Interviewer: The target is a TsaA-like domain-containing protein, with this sequence: MEINPIGTAYKKESSDIMKIEIRQDYAEGLEGIDSLKEIVILYWMHELGKKERKKLKVHPRGDPTRPLAGVFTLRSPLRPNPIGVTKVRLVGREENSLFVEGLDAFDESPVVDIKKA

The starting binder is a nanobody, numbered sequentially along its chain: QVQLVESGGGLVQAGGSLRLSCAASGSISNVNLYGWYRQAPGKQRDFLAVILRPGVAFYADSVKGRFTISRDNAKNTAYLQMNSLKVEDTAVYYCAARPSVRSRKKYWGQGTQVTVSS

Structure prediction before any mutation:
Amino acid sequence: MEINPIGTAYKKESSDIMKIEIRQDYAEGLEGIDSLKEIVILYWMHELGKKERKKLKVHPRGDPTRPLAGVFTLRSPLRPNPIGVTKVRLVGREENSLFVEGLDAFDESPVVDIKKA
Amino acid sequence: QVQLVESGGGLVQAGGSLRLSCAASGSISNVNLYGWYRQAPGKQRDFLAVILRPGVAFYADSVKGRFTISRDNAKNTAYLQMNSLKVEDTAVYYCAARPSVRSRKKYWGQGTQVTVSS
């Protein structure tokens, strides 16, 4: 099983707006997206190492005073497959670039999929 | 309807600067985004920069650091400040505007010639 990134999310300092650049190979998949007010971005939280991905129980919100909980009961990035899932507001488009508000990804995060909200 | 009028083009020596303006007129306010493009003879139109309503801007790598896009929402005008111009920047420069996020409608200016001589 393979997951192929469709693009990359870029953050500009001092802005809540991120650019998602879609690879040319997938650009036809953007047909009709301008009519959507909100979309769901699936992205890879690529800054986690292999050790972090083996954890199956964590303290919620990283708070050591909270009891350990299973990662599948949480939205923690510490998990076997650190896929972020975030509903964002589509605030602009230019060619293969989407401009979105509310994406909680780091700069240069691989985008793996986009879905209707 | 939205009409775009570019101005500020002309002849400039290599290493010089020019500031282009793009005035939007018509019944539309708060244009969602403005873009600047250029087209040299025999080439495809190249993207240069885009600026969204809040003032957030993104640039093509080829002009990053030399060109600055800005906008004045009260005047419905976008600007392109071009510094450190090179002969390779010689082209017709076009302004484009998208009035809203959910419309595919895009308006183009007629273009302004920029000629950079060595």
């Amino acid at each position: 099983m393979e997951i192929n990134p469709i693009g990359t999310a870029y953050k500009k300092e001092s802005s809540d707006i991120m650019k998602i650049e879609i690879r040319q190979d997938y650009a036809e998949g953007l047909e009709g997206i301008d009519s959507l007010k909100e979309i769901v971005i699936l992205y890879w939280m690529h800054e986690l190492g292999k050790k972090e991905r083996k954890k199956l129980k964590v303290h919620p919100r990283g708070d050591p005073t909270r009891p350990l909980a299973g990662v599948f009961t949480l939205r923690s990035p510490l998990r076997p497959n650190p896929i972020g899932v975030t509903k964002v507001r589509l605030v602009g488009r230019e060619e293969n670039s989407l401009f979105v508000e509310g994406l909680d990804a780091f700069d240069e995060s691989p985008v793996v999929d986009i879905k209707k909200a | 309807q939205v009409q775009l009028v570019e101005s500020g083009g002309g002849l400039v020596q290599a290493g010089g600067s020019l500031r282009l303006s793009c005035a939007a007129s018509g019944s539309i306010s708060n244009v969602n985004l403005y873009g600047w493009y250029r087209q040299a003879p025999g080439k495809q139109r190249d993207f240069l920069a885009v600026i969204l309503r809040p003032g957030v801007a993104f640039y093509a790598d080829s002009v990053k650091g030399r060109f600055t896009i800005s906008r004045d929402n009260a005047k419905n005008t976008a600007y392109l400040q071009m510094n450190s111009l090179k002969v390779e920047d010689t082209a017709v420069y076009y302004c484009a505007a998208r009035p809203s996020v959910r419309s595919r409608k895009k308006y183009w200016g007629q273009g302004t010639q920029v000629t950079v001589s060595s």

Designer: Nothing here is measured; every structure and every effect on binding is a model's prediction.

Interviewer: The first step is Leu33Pro in the binder's CDR1, where leucine grazes the target's Gly92, Arg93 and Glu94. What is the expected outcome against the reference, the best design so far?

Designer: Binding is likely impaired, so the start remains the reference. The variant can't be placed reliably on the target. Proline restricts the backbone and lacks an amide hydrogen, which may disturb the loop.

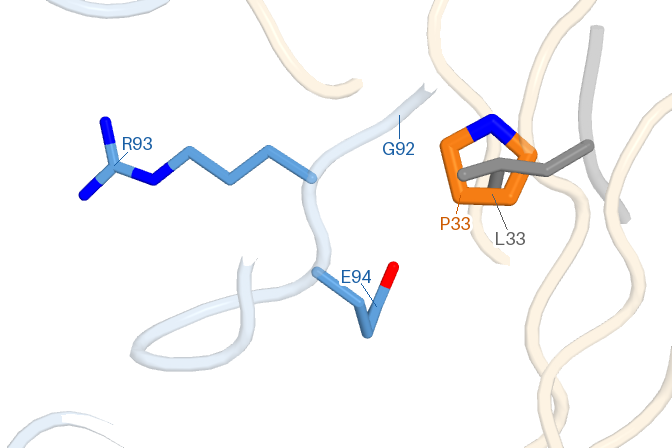
Leu33Pro beside target Gly92, Arg93 and Glu94, with the old side chain gray, the new one orange and target residues blue. The close-ups each come from a single predicted structure, whose polar contacts are dashed; the text goes by what most predictions agree on, which may be fewer bonds.

Interviewer: Take Leu33Glu/Pro54Leu/Val56Leu. In CDR2, Pro54 and Val56 rest on target Ile17, and Val56 also meets target Ser15. Would binding be unaffected?

Designer: No, it is predicted to drop sharply, and the reference stands. No dependable pose emerges. Glutamate might be repelled by target Glu94, or the leucines might crowd the contact, but their effects can't be separated.

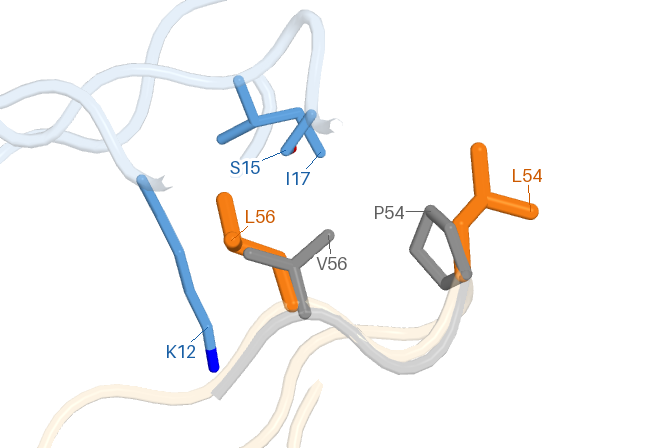
Pro54Leu and Val56Leu, laid onto the earlier pose, with target Lys12, Ser15 and Ile17.

Interviewer: Now Asn32Thr/Arg104Lys. Asn32 hydrogen-bonds to the backbone of target Val91. Arg104, in CDR3, lies against target Asp34, near the like charge of target Arg93. Stronger binder, weaker binder or no change?

Designer: A weaker binder by prediction, with an uncertain placement, so neither mutation is kept. Threonine may be too short for the hydrogen bond, and lysine keeps the charge but lacks arginine's broad, flat tip. Either could matter.

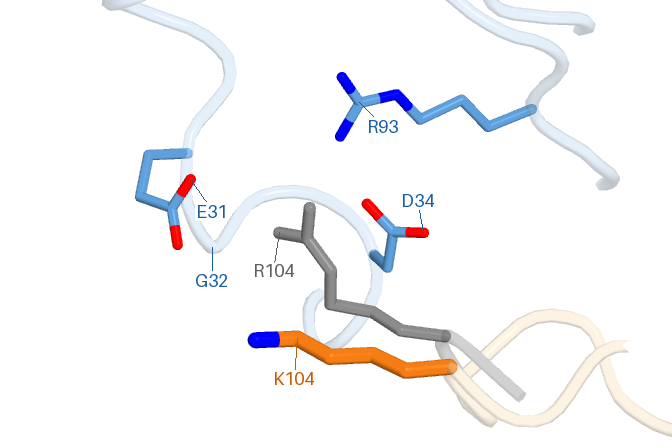
Arg104Lys with target Glu31, Gly32, Asp34 and Arg93.

Interviewer: The binder's Phe58, in CDR2, sits against target Lys19 and Phe99. What do you expect from Phe58Ile?

Designer: Binding is likely much impaired, and phenylalanine stays. The model finds no convincing way to dock the variant. Isoleucine is also hydrophobic, so the site probably needs the reach and flat face of an aromatic ring.

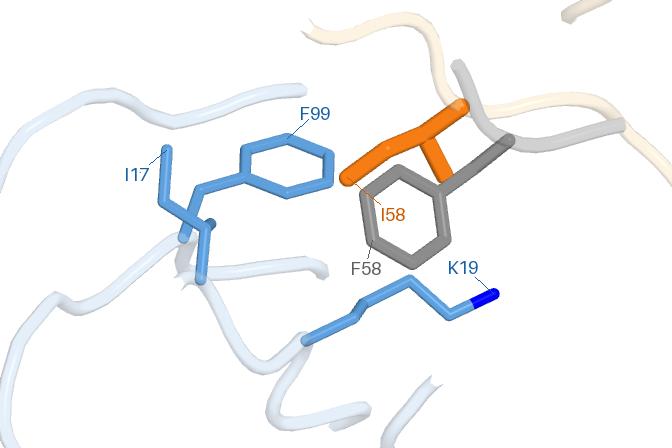
Phe58Ile with target Ile17, Lys19 and Phe99.

Interviewer: Arg102, in CDR3, only brushes target Asp34, Ser35 and Lys37. Would Arg102His leave binding as it is?

Designer: Yes, essentially unaffected in the prediction, and the reference keeps arginine. Histidine hydrogen-bonds to the backbone of target Asp34 and leans on target Lys37. A polar ring seems tolerated, though these contacts bring no clear gain.

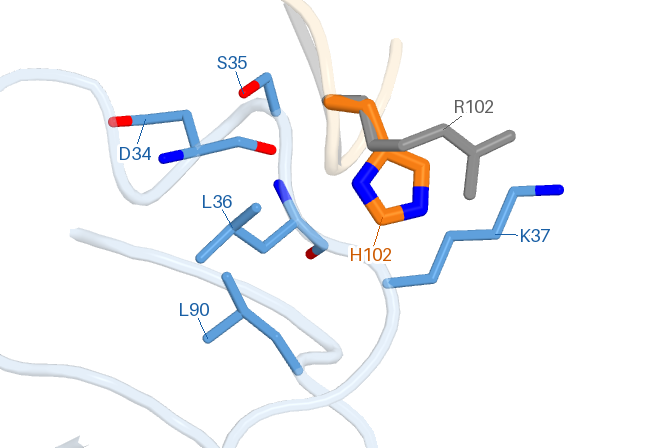
Arg102His with target Asp34, Ser35, Leu36, Lys37 and Leu90.

Interviewer: Next is Leu33Arg/Arg98Lys/Arg104Lys. Leu33 and Arg104 sit as before. Arg98, in CDR3, hydrogen-bonds to the backbone of target Arg93 and forms a salt bridge with target Glu94. Stronger, weaker or unchanged?

Designer: A much weaker predicted binder, which is set aside. Its position on the target is unresolved. The new arginine may be repelled by target Arg93, and the lysines may alter the local hydrogen bonding, but no single cause stands out.

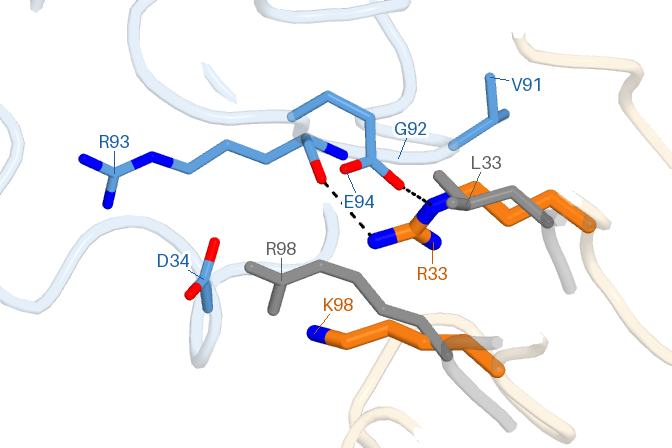
Leu33Arg and Arg98Lys with target Asp34, Val91, Gly92, Arg93 and Glu94.

Interviewer: Consider Ile28Val/Ala57Asp/Phe58Trp. Ile28, in CDR1, has no lasting target contact. Ala57, in CDR2, skims target Lys12, and Phe58 meets target Lys19 and Phe99. How should this compare?

Designer: Binding is likely improved, and this becomes the reference. Asp57 forms a salt bridge and a backbone hydrogen bond with target Lys12. Trp58 keeps phenylalanine's partners and adds target Tyr10 and Lys12, while Val28 stays out of contact. Elsewhere, Arg102 settles against target Lys37 and Val56 leaves target Ser15. The charge pair and larger ring plausibly both help, though neither is tested alone.

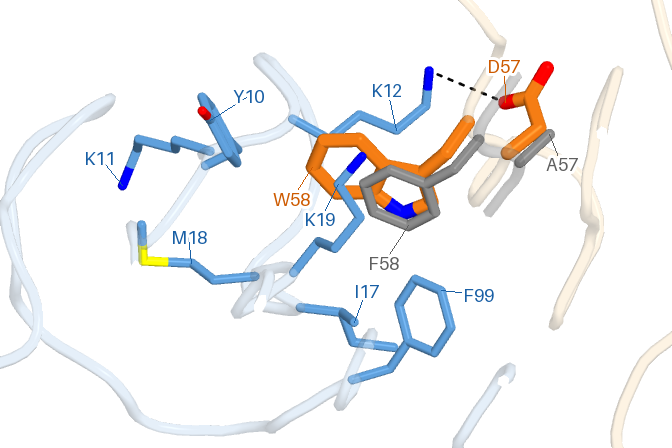
Ala57Asp and Phe58Trp with target Tyr10, Lys12, Lys19, Phe99 and their neighbors.

Interviewer: Then Leu52Ser/Asp57Asn/Arg102Asn. Leu52, in CDR2, covers target Val91 and Phe99, while Asp57 pairs with target Lys12 and Arg102 touches target Lys37. Is binding unaffected?

Designer: No, it is expected to fall steeply, so the reference holds. There is no trustworthy pose. Serine gives up hydrophobic surface, Asn57 can't form a salt bridge and Asn102 has less reach, so several losses may add up.

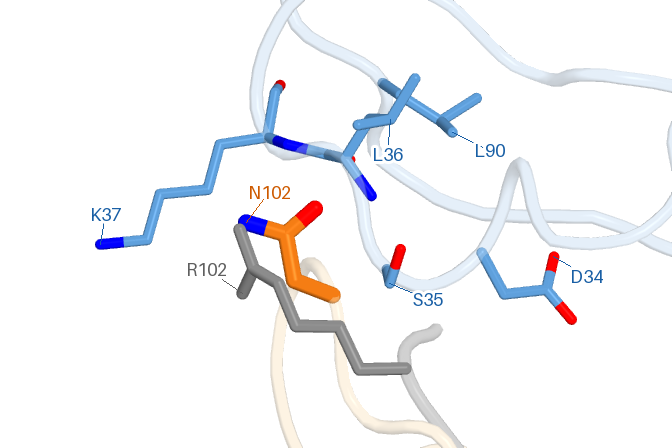
Arg102Asn with target Asp34, Ser35, Leu36, Lys37 and Leu90.

Interviewer: The binder's Leu33 now lightly touches target Arg93 and Glu94. Is Leu33Gln stronger, weaker or no different?

Designer: A stronger binder in the model, and the new reference. Glutamine hydrogen-bonds to the backbone of target Arg93, and the framework's Tyr37 now nestles against target Glu94. A neutral amide probably suits this spot because it can bond to exposed backbone without placing a charge beside those oppositely charged residues.

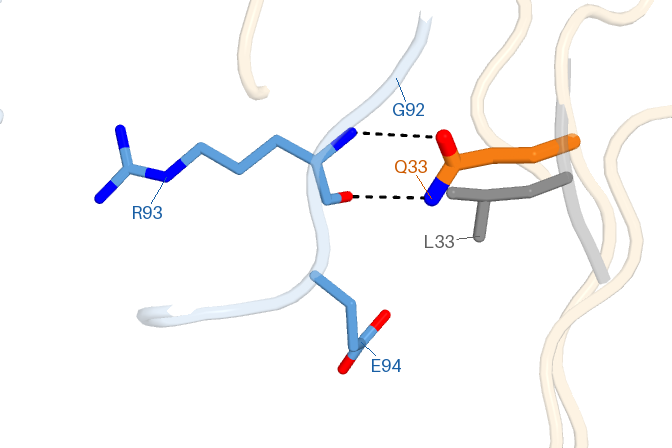
Leu33Gln with target Gly92, Arg93 and Glu94.

Interviewer: In CDR2, Gly55 is just within reach of target Lys12 and Ser14, and Val56 rests on target Ile17. What is the outlook for Gly55Leu/Val56Thr?

Designer: Binding is likely impaired, so both mutations are dropped. Thr56 still meets target Ile17, but Leu55 finds no stable partner. Leu52 also loses target Val91, and Arg102 loses target Lys37. Replacing a flexible glycine may reshape the loop and shift the binder, though the more polar threonine could contribute.

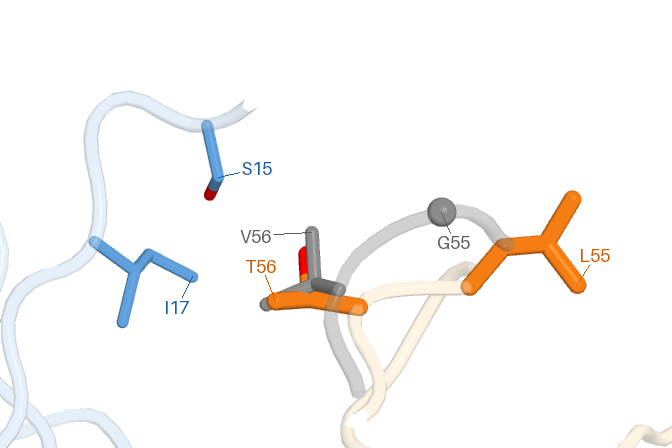
Gly55Leu and Val56Thr with target Ser15 and Ile17.

Interviewer: Take Asp57Leu/Arg98Phe/Ser103Gln. Asp57 holds target Lys12. Arg98 now forms its salt bridge with target Asp34 and still bonds to the backbone of target Arg93. Ser103, in CDR3, grazes target Asp34. Would binding stay the same?

Designer: No, a large drop is predicted, and the reference is unchanged. The variant doesn't dock convincingly. Two charged residues become hydrophobic beside charged partners, a plausible cost, but I can't apportion it among the three mutations.

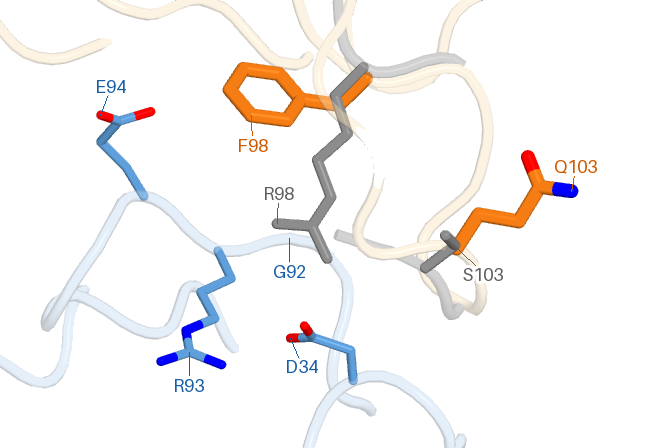
Arg98Phe and Ser103Gln with target Asp34, Gly92, Arg93 and Glu94.

Interviewer: Now Leu52Val/Val101Lys/Arg104Gln. Leu52 covers target Val91 and Phe99, and Val101, in CDR3, lies along target Leu90, Val91 and Gly92. Arg104 contacts target Asp34 and Arg93 and makes a salt bridge with target Glu95. Stronger, weaker or unchanged?

Designer: Much weaker by prediction, with no reliable placement, so none is kept. Valine shortens a hydrophobic contact, lysine brings charge to a nonpolar patch and glutamine gives up the salt bridge. Any of these could be responsible.

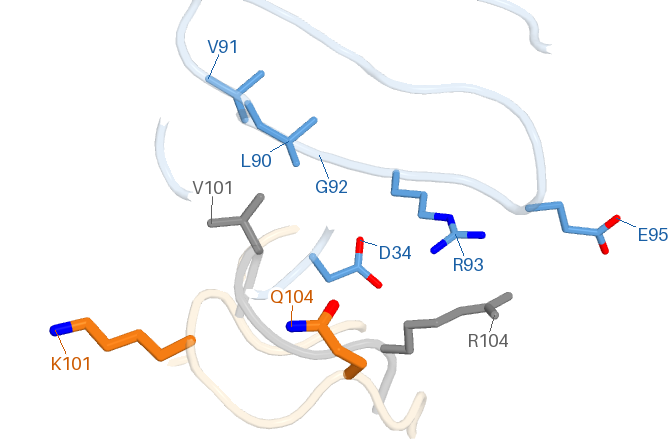
Val101Lys and Arg104Gln with target Asp34, Leu90, Val91, Gly92, Arg93 and Glu95.

Interviewer: For Arg98Asn/Val101Pro, the old arginine bonds to target Asp34 and Arg93, and the old valine lines target Leu90 through Gly92. What do you expect?

Designer: Binding is likely improved, making this the reference. Asn98 has no persistent target contact, and Pro101 retains only target Val91, so their own contacts don't explain the gain. Proline may stiffen CDR3 in a useful shape, but the two mutations aren't separated. Arg98's bonds are evidently dispensable in this combination.

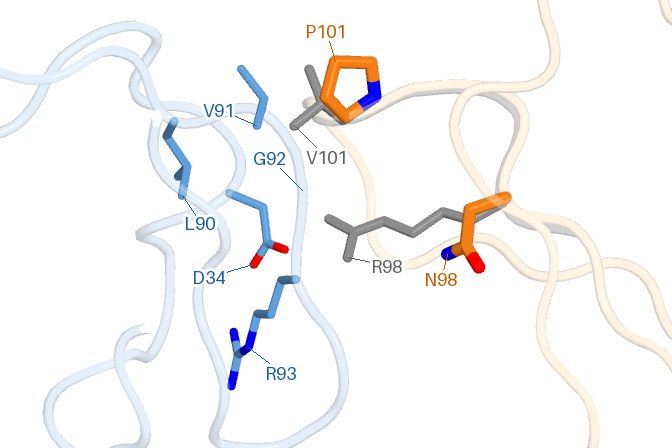
Arg98Asn and Val101Pro with target Asp34, Leu90, Val91, Gly92 and Arg93.

Interviewer: Next, Asp57Trp/Ser103Gly/Arg104Pro. Asp57 pairs with target Lys12 and Ser103 skims target Asp34, while Arg104 engages target Asp34, Arg93 and Glu95. Is binding unaffected?

Designer: No, modelled binding falls sharply, and the reference stays. Trp57 keeps the backbone hydrogen bond and lies against target Lys12, but the salt bridge is gone. Gly103 and Pro104 make no lasting contact, and Pro101 loses target Val91. The binder's Arg53 gains a salt bridge with target Glu101, and Trp58 reaches target Ile17, but these apparently can't offset the lost charge pairs and loosened CDR3.

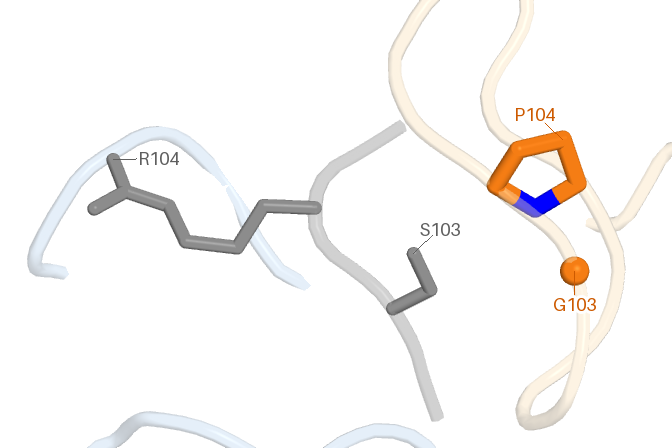
Ser103Gly and Arg104Pro, with the old binder laid onto the new pose and no target residue close enough to draw.

Interviewer: In the current reference, Arg102 hydrogen-bonds to the backbones of target Asp34, Leu36 and Leu90 and touches target Ser35 and Lys37. Is Arg102Phe stronger, weaker or no different?

Designer: A weaker predicted binder, so arginine remains. Phenylalanine keeps only the contact with target Lys37. Unlike arginine, or the histidine tolerated in the starting design, its side chain can't donate a hydrogen bond, which probably accounts for the loss.

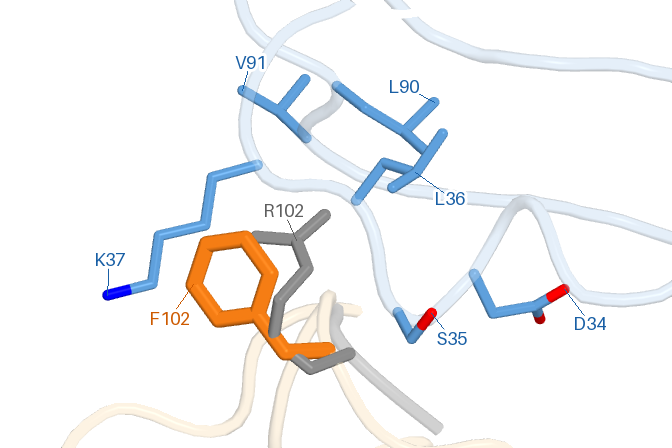
Arg102Phe with target Asp34, Ser35, Leu36, Lys37, Leu90 and Val91.

Interviewer: Consider Gln33Glu/Arg102Leu. Gln33 bonds to the backbone of target Arg93, and Arg102 has the backbone bonds just described. How should it compare?

Designer: Binding is likely much impaired, and the reference stands. The model can't settle on a pose. Both side chains lose their hydrogen-bond donors, and glutamate adds negative charge near target Glu94, so both mutations may contribute.

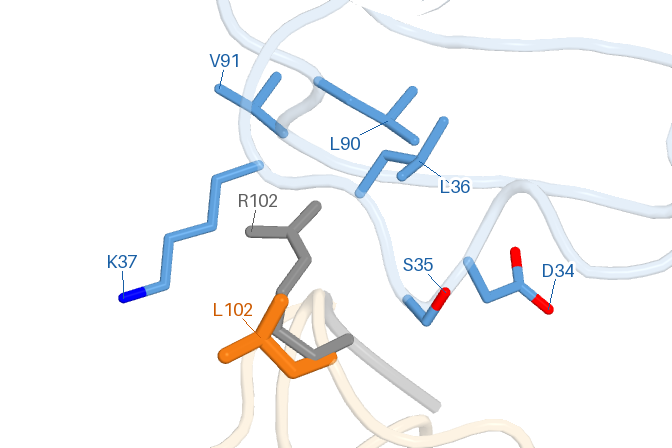
Arg102Leu with target Asp34, Ser35, Leu36, Lys37, Leu90 and Val91.

Interviewer: Which design is best overall?

Designer: The one carrying Ile28Val/Leu33Gln/Ala57Asp/Phe58Trp/Arg98Asn/Val101Pro. It is predicted to bind far better than the start, though the modelled interface is only moderately certain.

Its sequence is: QVQLVESGGGLVQAGGSLRLSCAASGSVSNVNQYGWYRQAPGKQRDFLAVILRPGVDWYADSVKGRFTISRDNAKNTAYLQMNSLKVEDTAVYYCAANPSPRSRKKYWGQGTQVTVSS

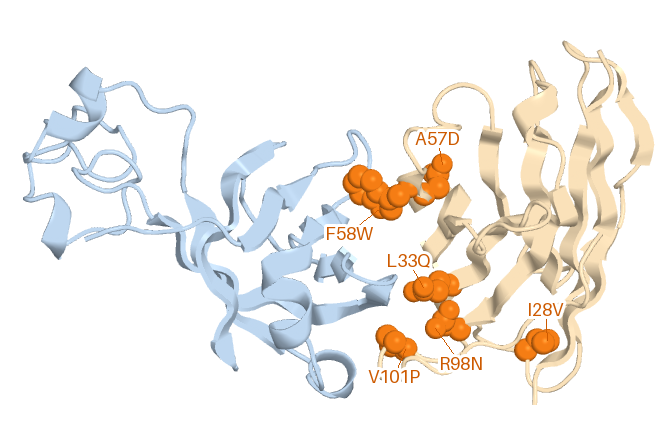
The whole final complex, with the target pale blue, the binder pale orange and the side chains that differ from the start as orange spheres.

Interviewer: What does this target want from a binder?

Designer: The predictions favor hydrophobic cover over its strands. That means a large aromatic at binder position 58, where tryptophan spans target Tyr10, Lys12, Lys19 and Phe99. Alongside it, binder Val50 and Leu52 cover target Phe99, Leu52 and Pro101 meet target Val91, and Val56 meets target Ile17.

They also favor hydrogen-bond donors facing exposed target backbone: binder Asn32 to target Val91, Gln33 to target Arg93, and Arg102 to target Asp34, Leu36 and Leu90. Complementary charges complete the interface, with binder Asp57 paired to target Lys12, Arg104 to target Glu95 and Lys106 to target Glu94.

Single mutations argue against proline at binder position 33, isoleucine at 58 and phenylalanine at 102. With less certainty, since the evidence comes from combinations, the predictions also disfavor a charge at 33, a smaller residue at 52, losing the acid at 57, replacing Arg104 or changing Gly55 and Val56 together.